Designing a minibinder against a response regulator receiver protein

An arginine stands at the edge of a leucine-rich helix on the target, a response regulator receiver protein from Cyanothece sp. That helix and the neighbouring loops form the site, which a 63-residue minibinder meets with two helices.

Target sequence: MKALIVDQCLLLGTLLSRDLQDLGIGAIAVDTIARAKTEILRSKPDVLITDLFFKDGDFLEFASYRELFPIILLTIHHDSIGSDELKKGVDTCLHKSVNPIPLLVVAEKLVERRRAATLCRPILSGKI

Starting binder sequence: MREEREEIARLFDEEMEKMRKEYEAKLKKSGDGEELKYYRKYLRSQIAYMFSWVFRFLEEVEQ

In silico complex, binder last:
């Protein structure tokens, strides 16, 4: 599994990516939407982990990528973001934490669910 | 290892400087109103979170 971390604070993105790498997960951290889009083109991730806001926009810039991979929003505060807004742009939202395990568990579940949904929704006329 | 600590310190300092400049810009633009109050709440949480990660990193690399 490979994760792309997009965090406007490159310090935090770098430290999270190192934790994931130590757990055997491929991870790269970038700090802008433009750099994230470039990285997606270079190498498609299995999951995108994003911050709310960046100098060049917000997390909704990634909404169309949900067709390709799950998107997780990490926030310090998420009480002001309703479930409807989240459903428009991301698969789920988690609080930022120095413990990477809850994030990894959610990411693995979302990736597995996407793989299972792909197998369950083939062309209906060609089930084989 | 020493190279990693120096990199983390540089990134920390850079982020602190970005936040200071953003605070000053918001104060100059809009004064001490609701936007700046929200930004101060953000800063408190963000800085605490940054220190939590940095302290954990330093604990892991100490002998």

All structures here are predicted, and every effect on binding is computed from them rather than measured. Each mutant is made from the best design so far and compared with it.

1. Q: Binder M50, on helix 2, rests against target C9, L11 and L12. What does M50Y do? A: Predicted affinity falls, and M50 stays. The mutant cannot be placed reliably on the target, perhaps because a rigid, polar-tipped ring fits this spot poorly.

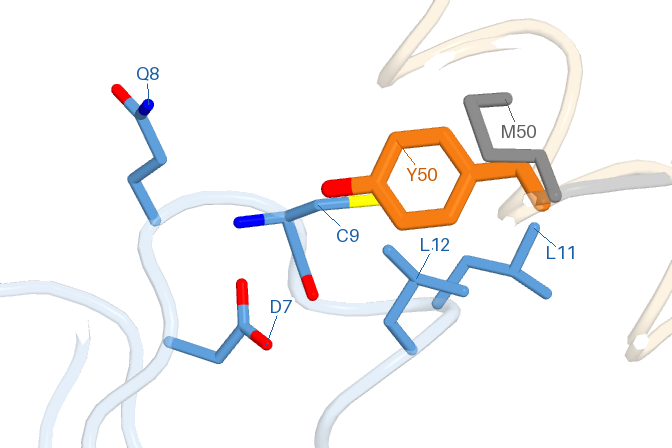
M50Y laid onto the earlier pose near target C9, L11 and L12, with the old side chain gray, the new one orange and target residues blue. Dashes in these pictures mark polar contacts in a single prediction; the text follows the consensus of the predictions, so the two can differ.

2. Q: Binder E15, on helix 1, touches target C9. How does the shorter acid of E15D fare? A: Predicted affinity is about the same, so E15 remains. D15 still touches C9 and hydrogen-bonds to the backbone of target L10 and L11. Other contacts come and go without net benefit, and either acid seems to serve.

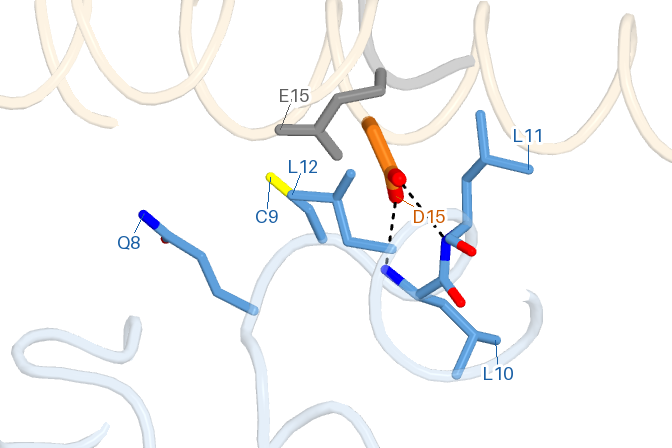
E15D beside target C9, L10 and L11.

3. Q: Binder W53, on helix 2, lies against target L12, L15, L16, D19 and V98. What happens when W53A removes its rings? A: Predicted affinity rises, and the change is kept. A53 only grazes L12, L15 and V98, while binder V54 now meets target L11. The bulky tryptophan may have kept the helix from settling, despite its many contacts.

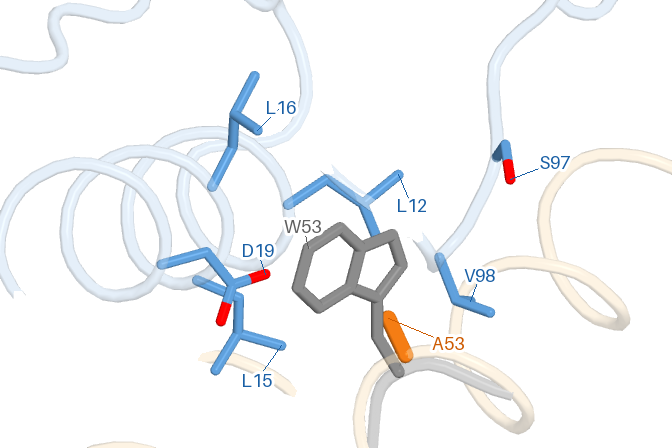
W53A among target L12, L15, L16, D19 and V98.

4. Q: Binder Y49, on helix 2, contacts target L12, I76, K96, S97 and V98 and hydrogen-bonds to the S97 backbone. What follows from Y49L? A: The predicted effect is positive, and L49 is carried forward. It reaches the same residues without the hydrogen bond, and binder E4 gains packing against target R18. A smaller nonpolar side chain probably fits this pocket better.

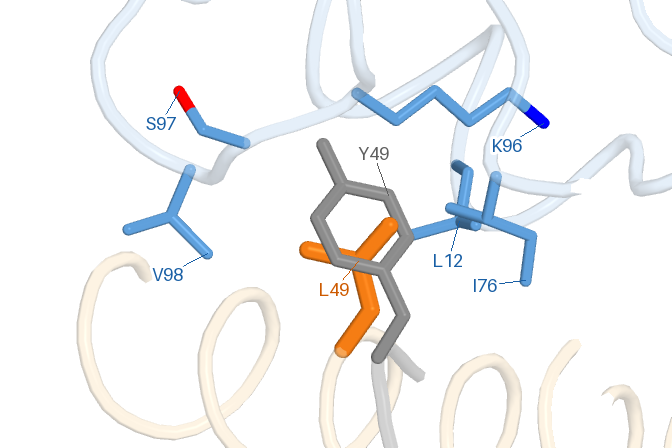
Y49L with target L12, I76, K96, S97 and V98.

5. Q: Binder E4, on helix 1, lies along target R18 and forms a salt bridge with it. What is the effect of E4M? A: Predicted affinity is lower, so the change is dropped. M4 still touches R18 but cannot pair with its charge, suggesting that packing alone is insufficient.

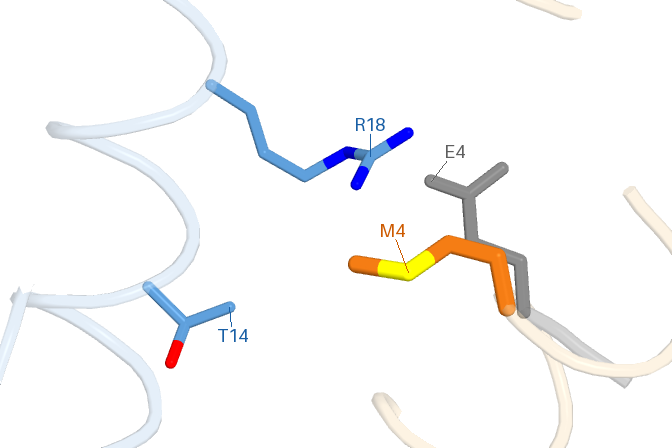
E4M near target T14 and R18.

6. Q: What if E4D shortens that same partner of target R18? A: Predicted affinity holds about level, and E4 stays. D4 keeps the salt bridge but loses the packing, which points to charge as the useful feature.

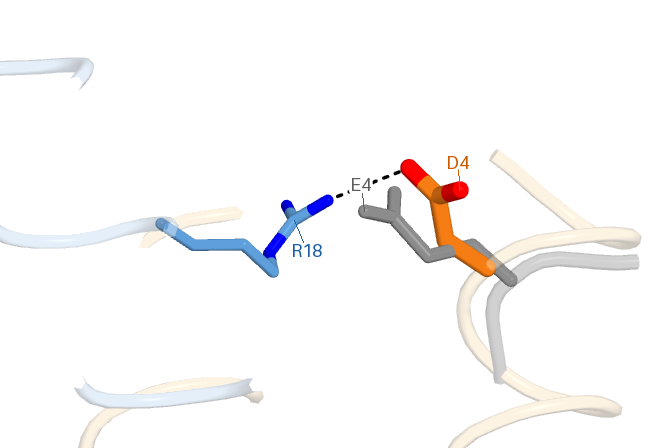
E4D beside target R18.

7. Q: Binder R56, on helix 2, makes a salt bridge with target D19 and touches target V98. How does R56K compare? A: Predicted affinity is higher, and K56 joins the best design so far. It keeps the salt bridge and gives up V98. These contacts do not explain the gain.

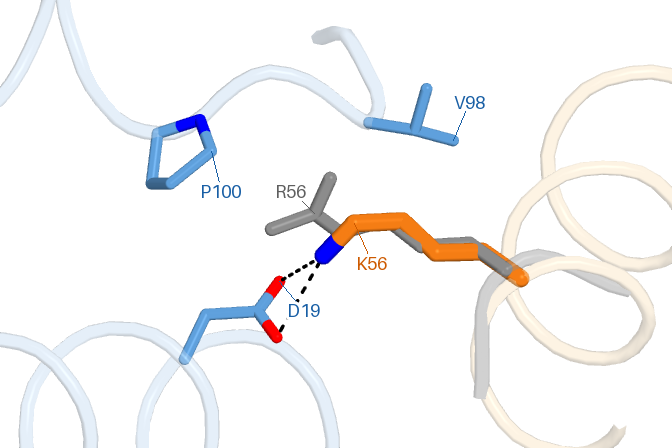
R56K with target D19, V98 and P100.

8. Q: Binder K28, on helix 1, has no consistent contact with the target. What comes of K28R? A: The predicted effect is neutral, and K28 remains. R28 finds no lasting partner either, as expected away from the interface.

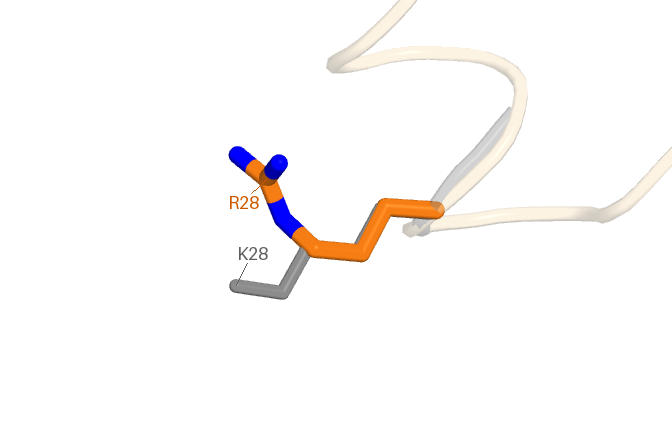
K28R, with no target residue near enough to draw.

9. Q: Binder E60, on helix 2, forms a salt bridge with target R18 but sits near the target acids D19 and D22. What does E60S do? A: Predicted affinity is essentially unchanged, so E60 stays. S60 just brushes R18, and binder K56 gains a hydrogen bond to the backbone of target V98. Lost attraction and relieved repulsion may cancel.

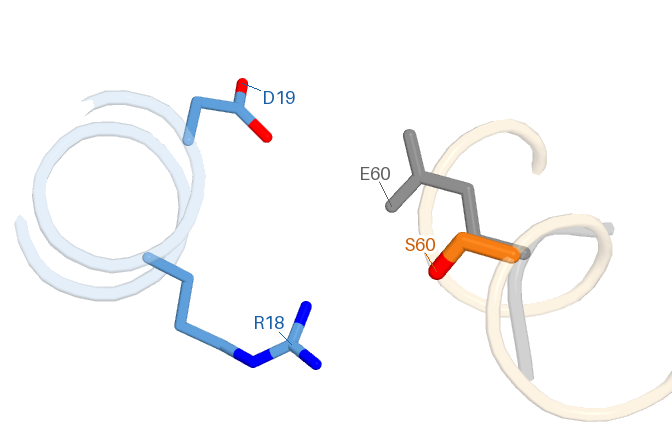
E60S near target R18 and D19.

10. Q: E15N puts a short amide where the binder's acid touches target C9. How does it fare? A: Predicted affinity falls sharply, and E15 is retained. N15 still touches C9. Since the similarly sized aspartate is tolerated, the missing charge is the likely cause.

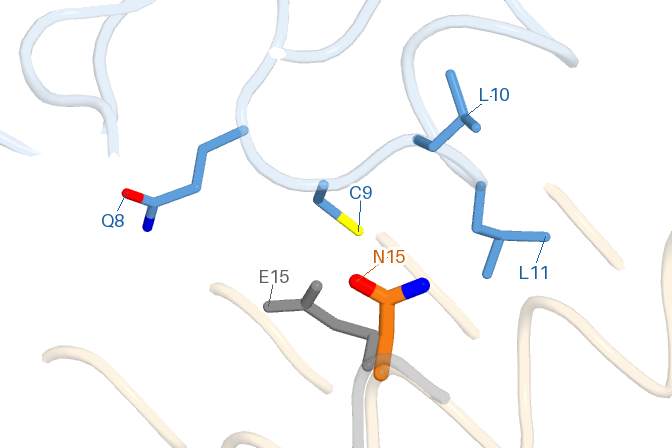
E15N beside target Q8, C9, L10 and L11.

11. Q: Binder Q46, on helix 2, leans on target I76. What happens with Q46W? A: The predicted effect is strongly negative, and Q46 stays. W46 reaches target C9 as well as I76, but binder K18 loses a hydrogen bond to the backbone of target Q8. The large ring may crowd this loop.

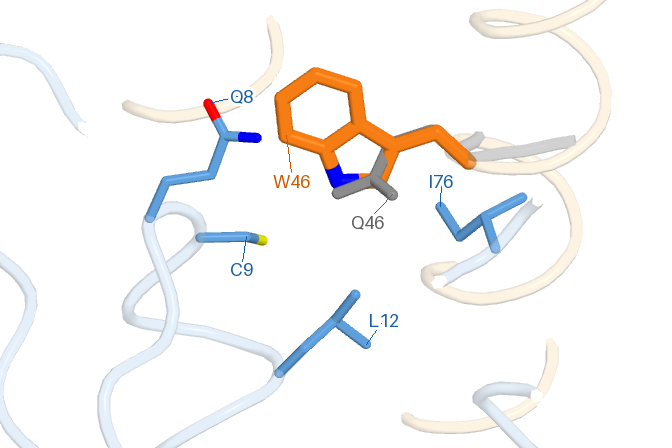
Q46W with target Q8, C9, L12 and I76.

12. Q: Binder L11, on helix 1, nestles against the target's L10, L11 and T14. What follows from L11R? A: Predicted affinity is far lower, so the leucine remains. No dependable bound arrangement emerges, plausibly because burying a charge against leucines is costly.

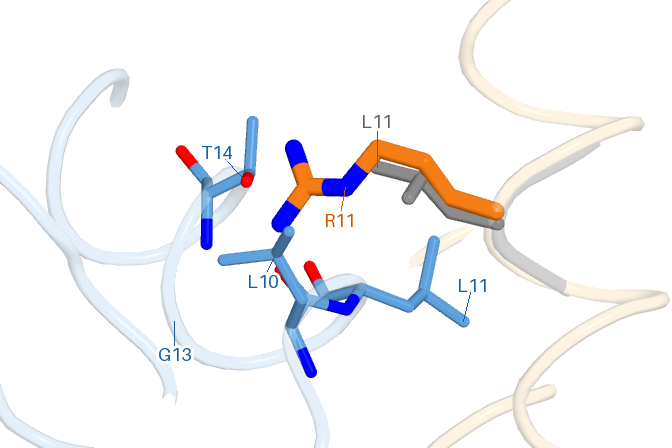
Binder L11R laid onto the earlier pose near target L10, L11 and T14.

13. Q: E15Q swaps the binder's acid beside target C9 for an amide of the same length. What is the result? A: There is a large fall in predicted affinity, and the change is discarded. Q15 preserves the C9 contact, again implicating charge. Target L10 and L11 begin a helix, where exposed backbone NH groups probably favor an acid.

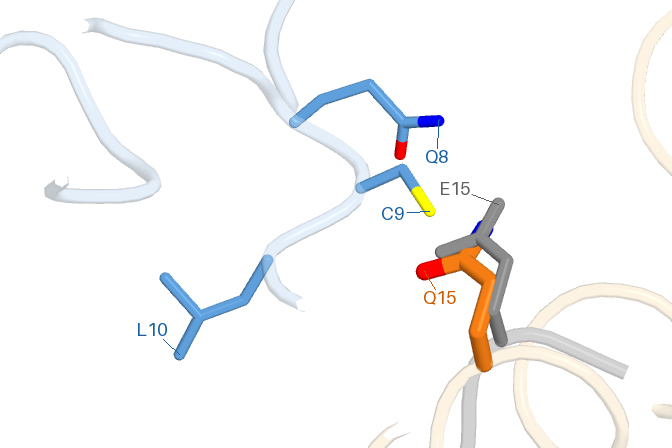
E15Q beside target Q8, C9 and L10.

14. Q: Binder E4 pairs with the charge of target R18. How does E4L compare? A: Predicted affinity falls steeply, and E4 is kept. The mutant's position on the target is uncertain. As with methionine, losing the salt bridge is the likely cost, though the contacts do not show why leucine costs more.

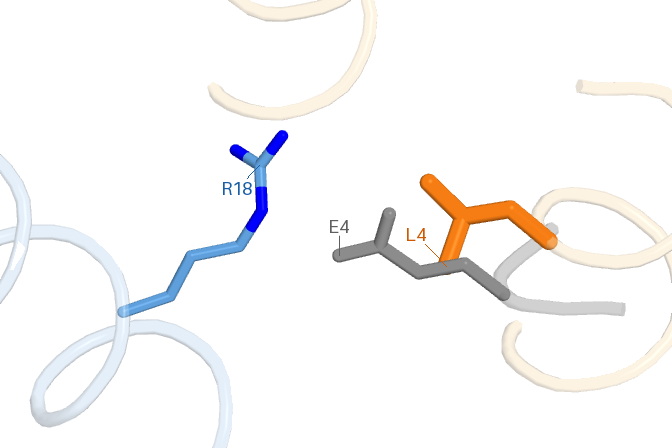
E4L laid onto the earlier pose beside target R18.

15. Q: Binder M50 now sits against target L11 and L12. What does M50I do? A: Predicted affinity hardly moves, and M50 stays. I50 touches both leucines, suggesting that this spot accepts medium-sized nonpolar side chains more readily than tyrosine.

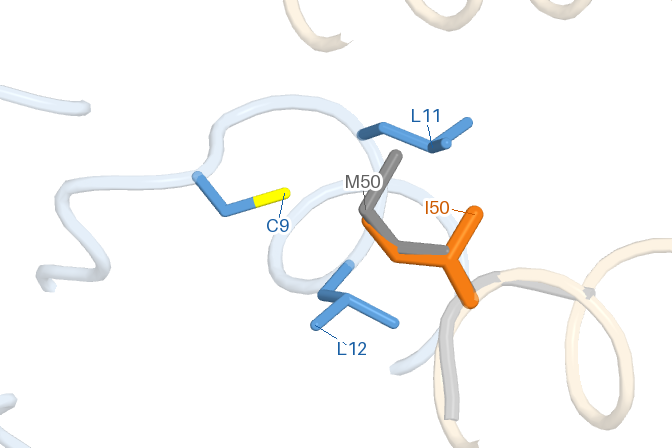
M50I with target C9, L11 and L12.

16. Q: E15M makes the binder's contact with target C9 nonpolar. How does it fare? A: The predicted effect is large and negative, so E15 remains. The complex is too uncertain for contacts to be read. Like both amides, methionine lacks the charge this position appears to need.

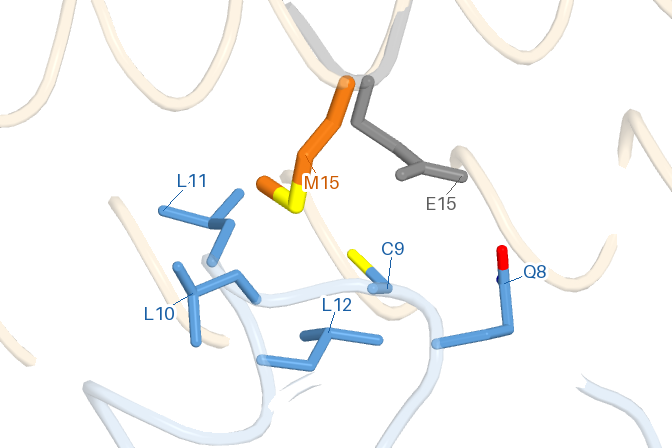
E15M laid onto the earlier pose near target C9, L10 and L11.

The best design overall is Y49L/W53A/R56K. Its predicted affinity is far higher than that of the start, and its interface is modelled with confidence.

Final binder sequence: MREEREEIARLFDEEMEKMRKEYEAKLKKSGDGEELKYYRKYLRSQIALMFSAVFKFLEEVEQ

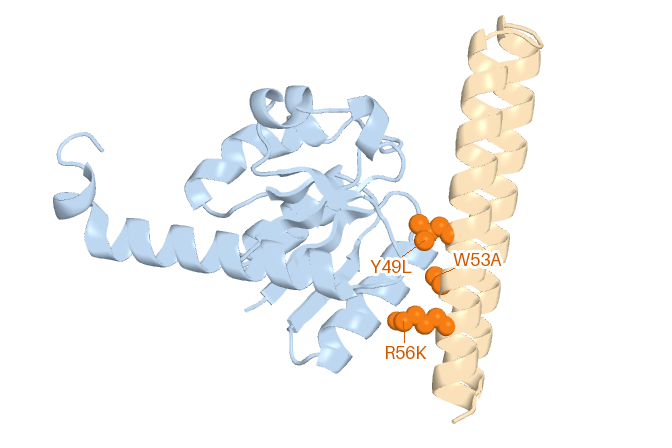
The final complex, with the target pale blue, the binder pale orange and the side chains of Y49L/W53A/R56K as orange spheres.

Against this target, the predictions favor a nonpolar core of modest side chains with matching charges around it. Binder I8, L11, F12, M50, V54 and F57 cover the target's leucines, and isoleucine serves about equally at 50. Leucine is preferred to tyrosine at binder position 49, and alanine to tryptophan at 53. Binder Y42, S45 and Q46 meet target I76.

At the rim, the predictions favor an acid at binder position 4 for target R18, another at 15 by the start of the target helix, and lysine over arginine at 56 for target D19. They disfavor neutral replacements for either acid, arginine at binder position 11, tryptophan at 46 and tyrosine at 50. Extra contacts alone are a poor guide to predicted affinity here.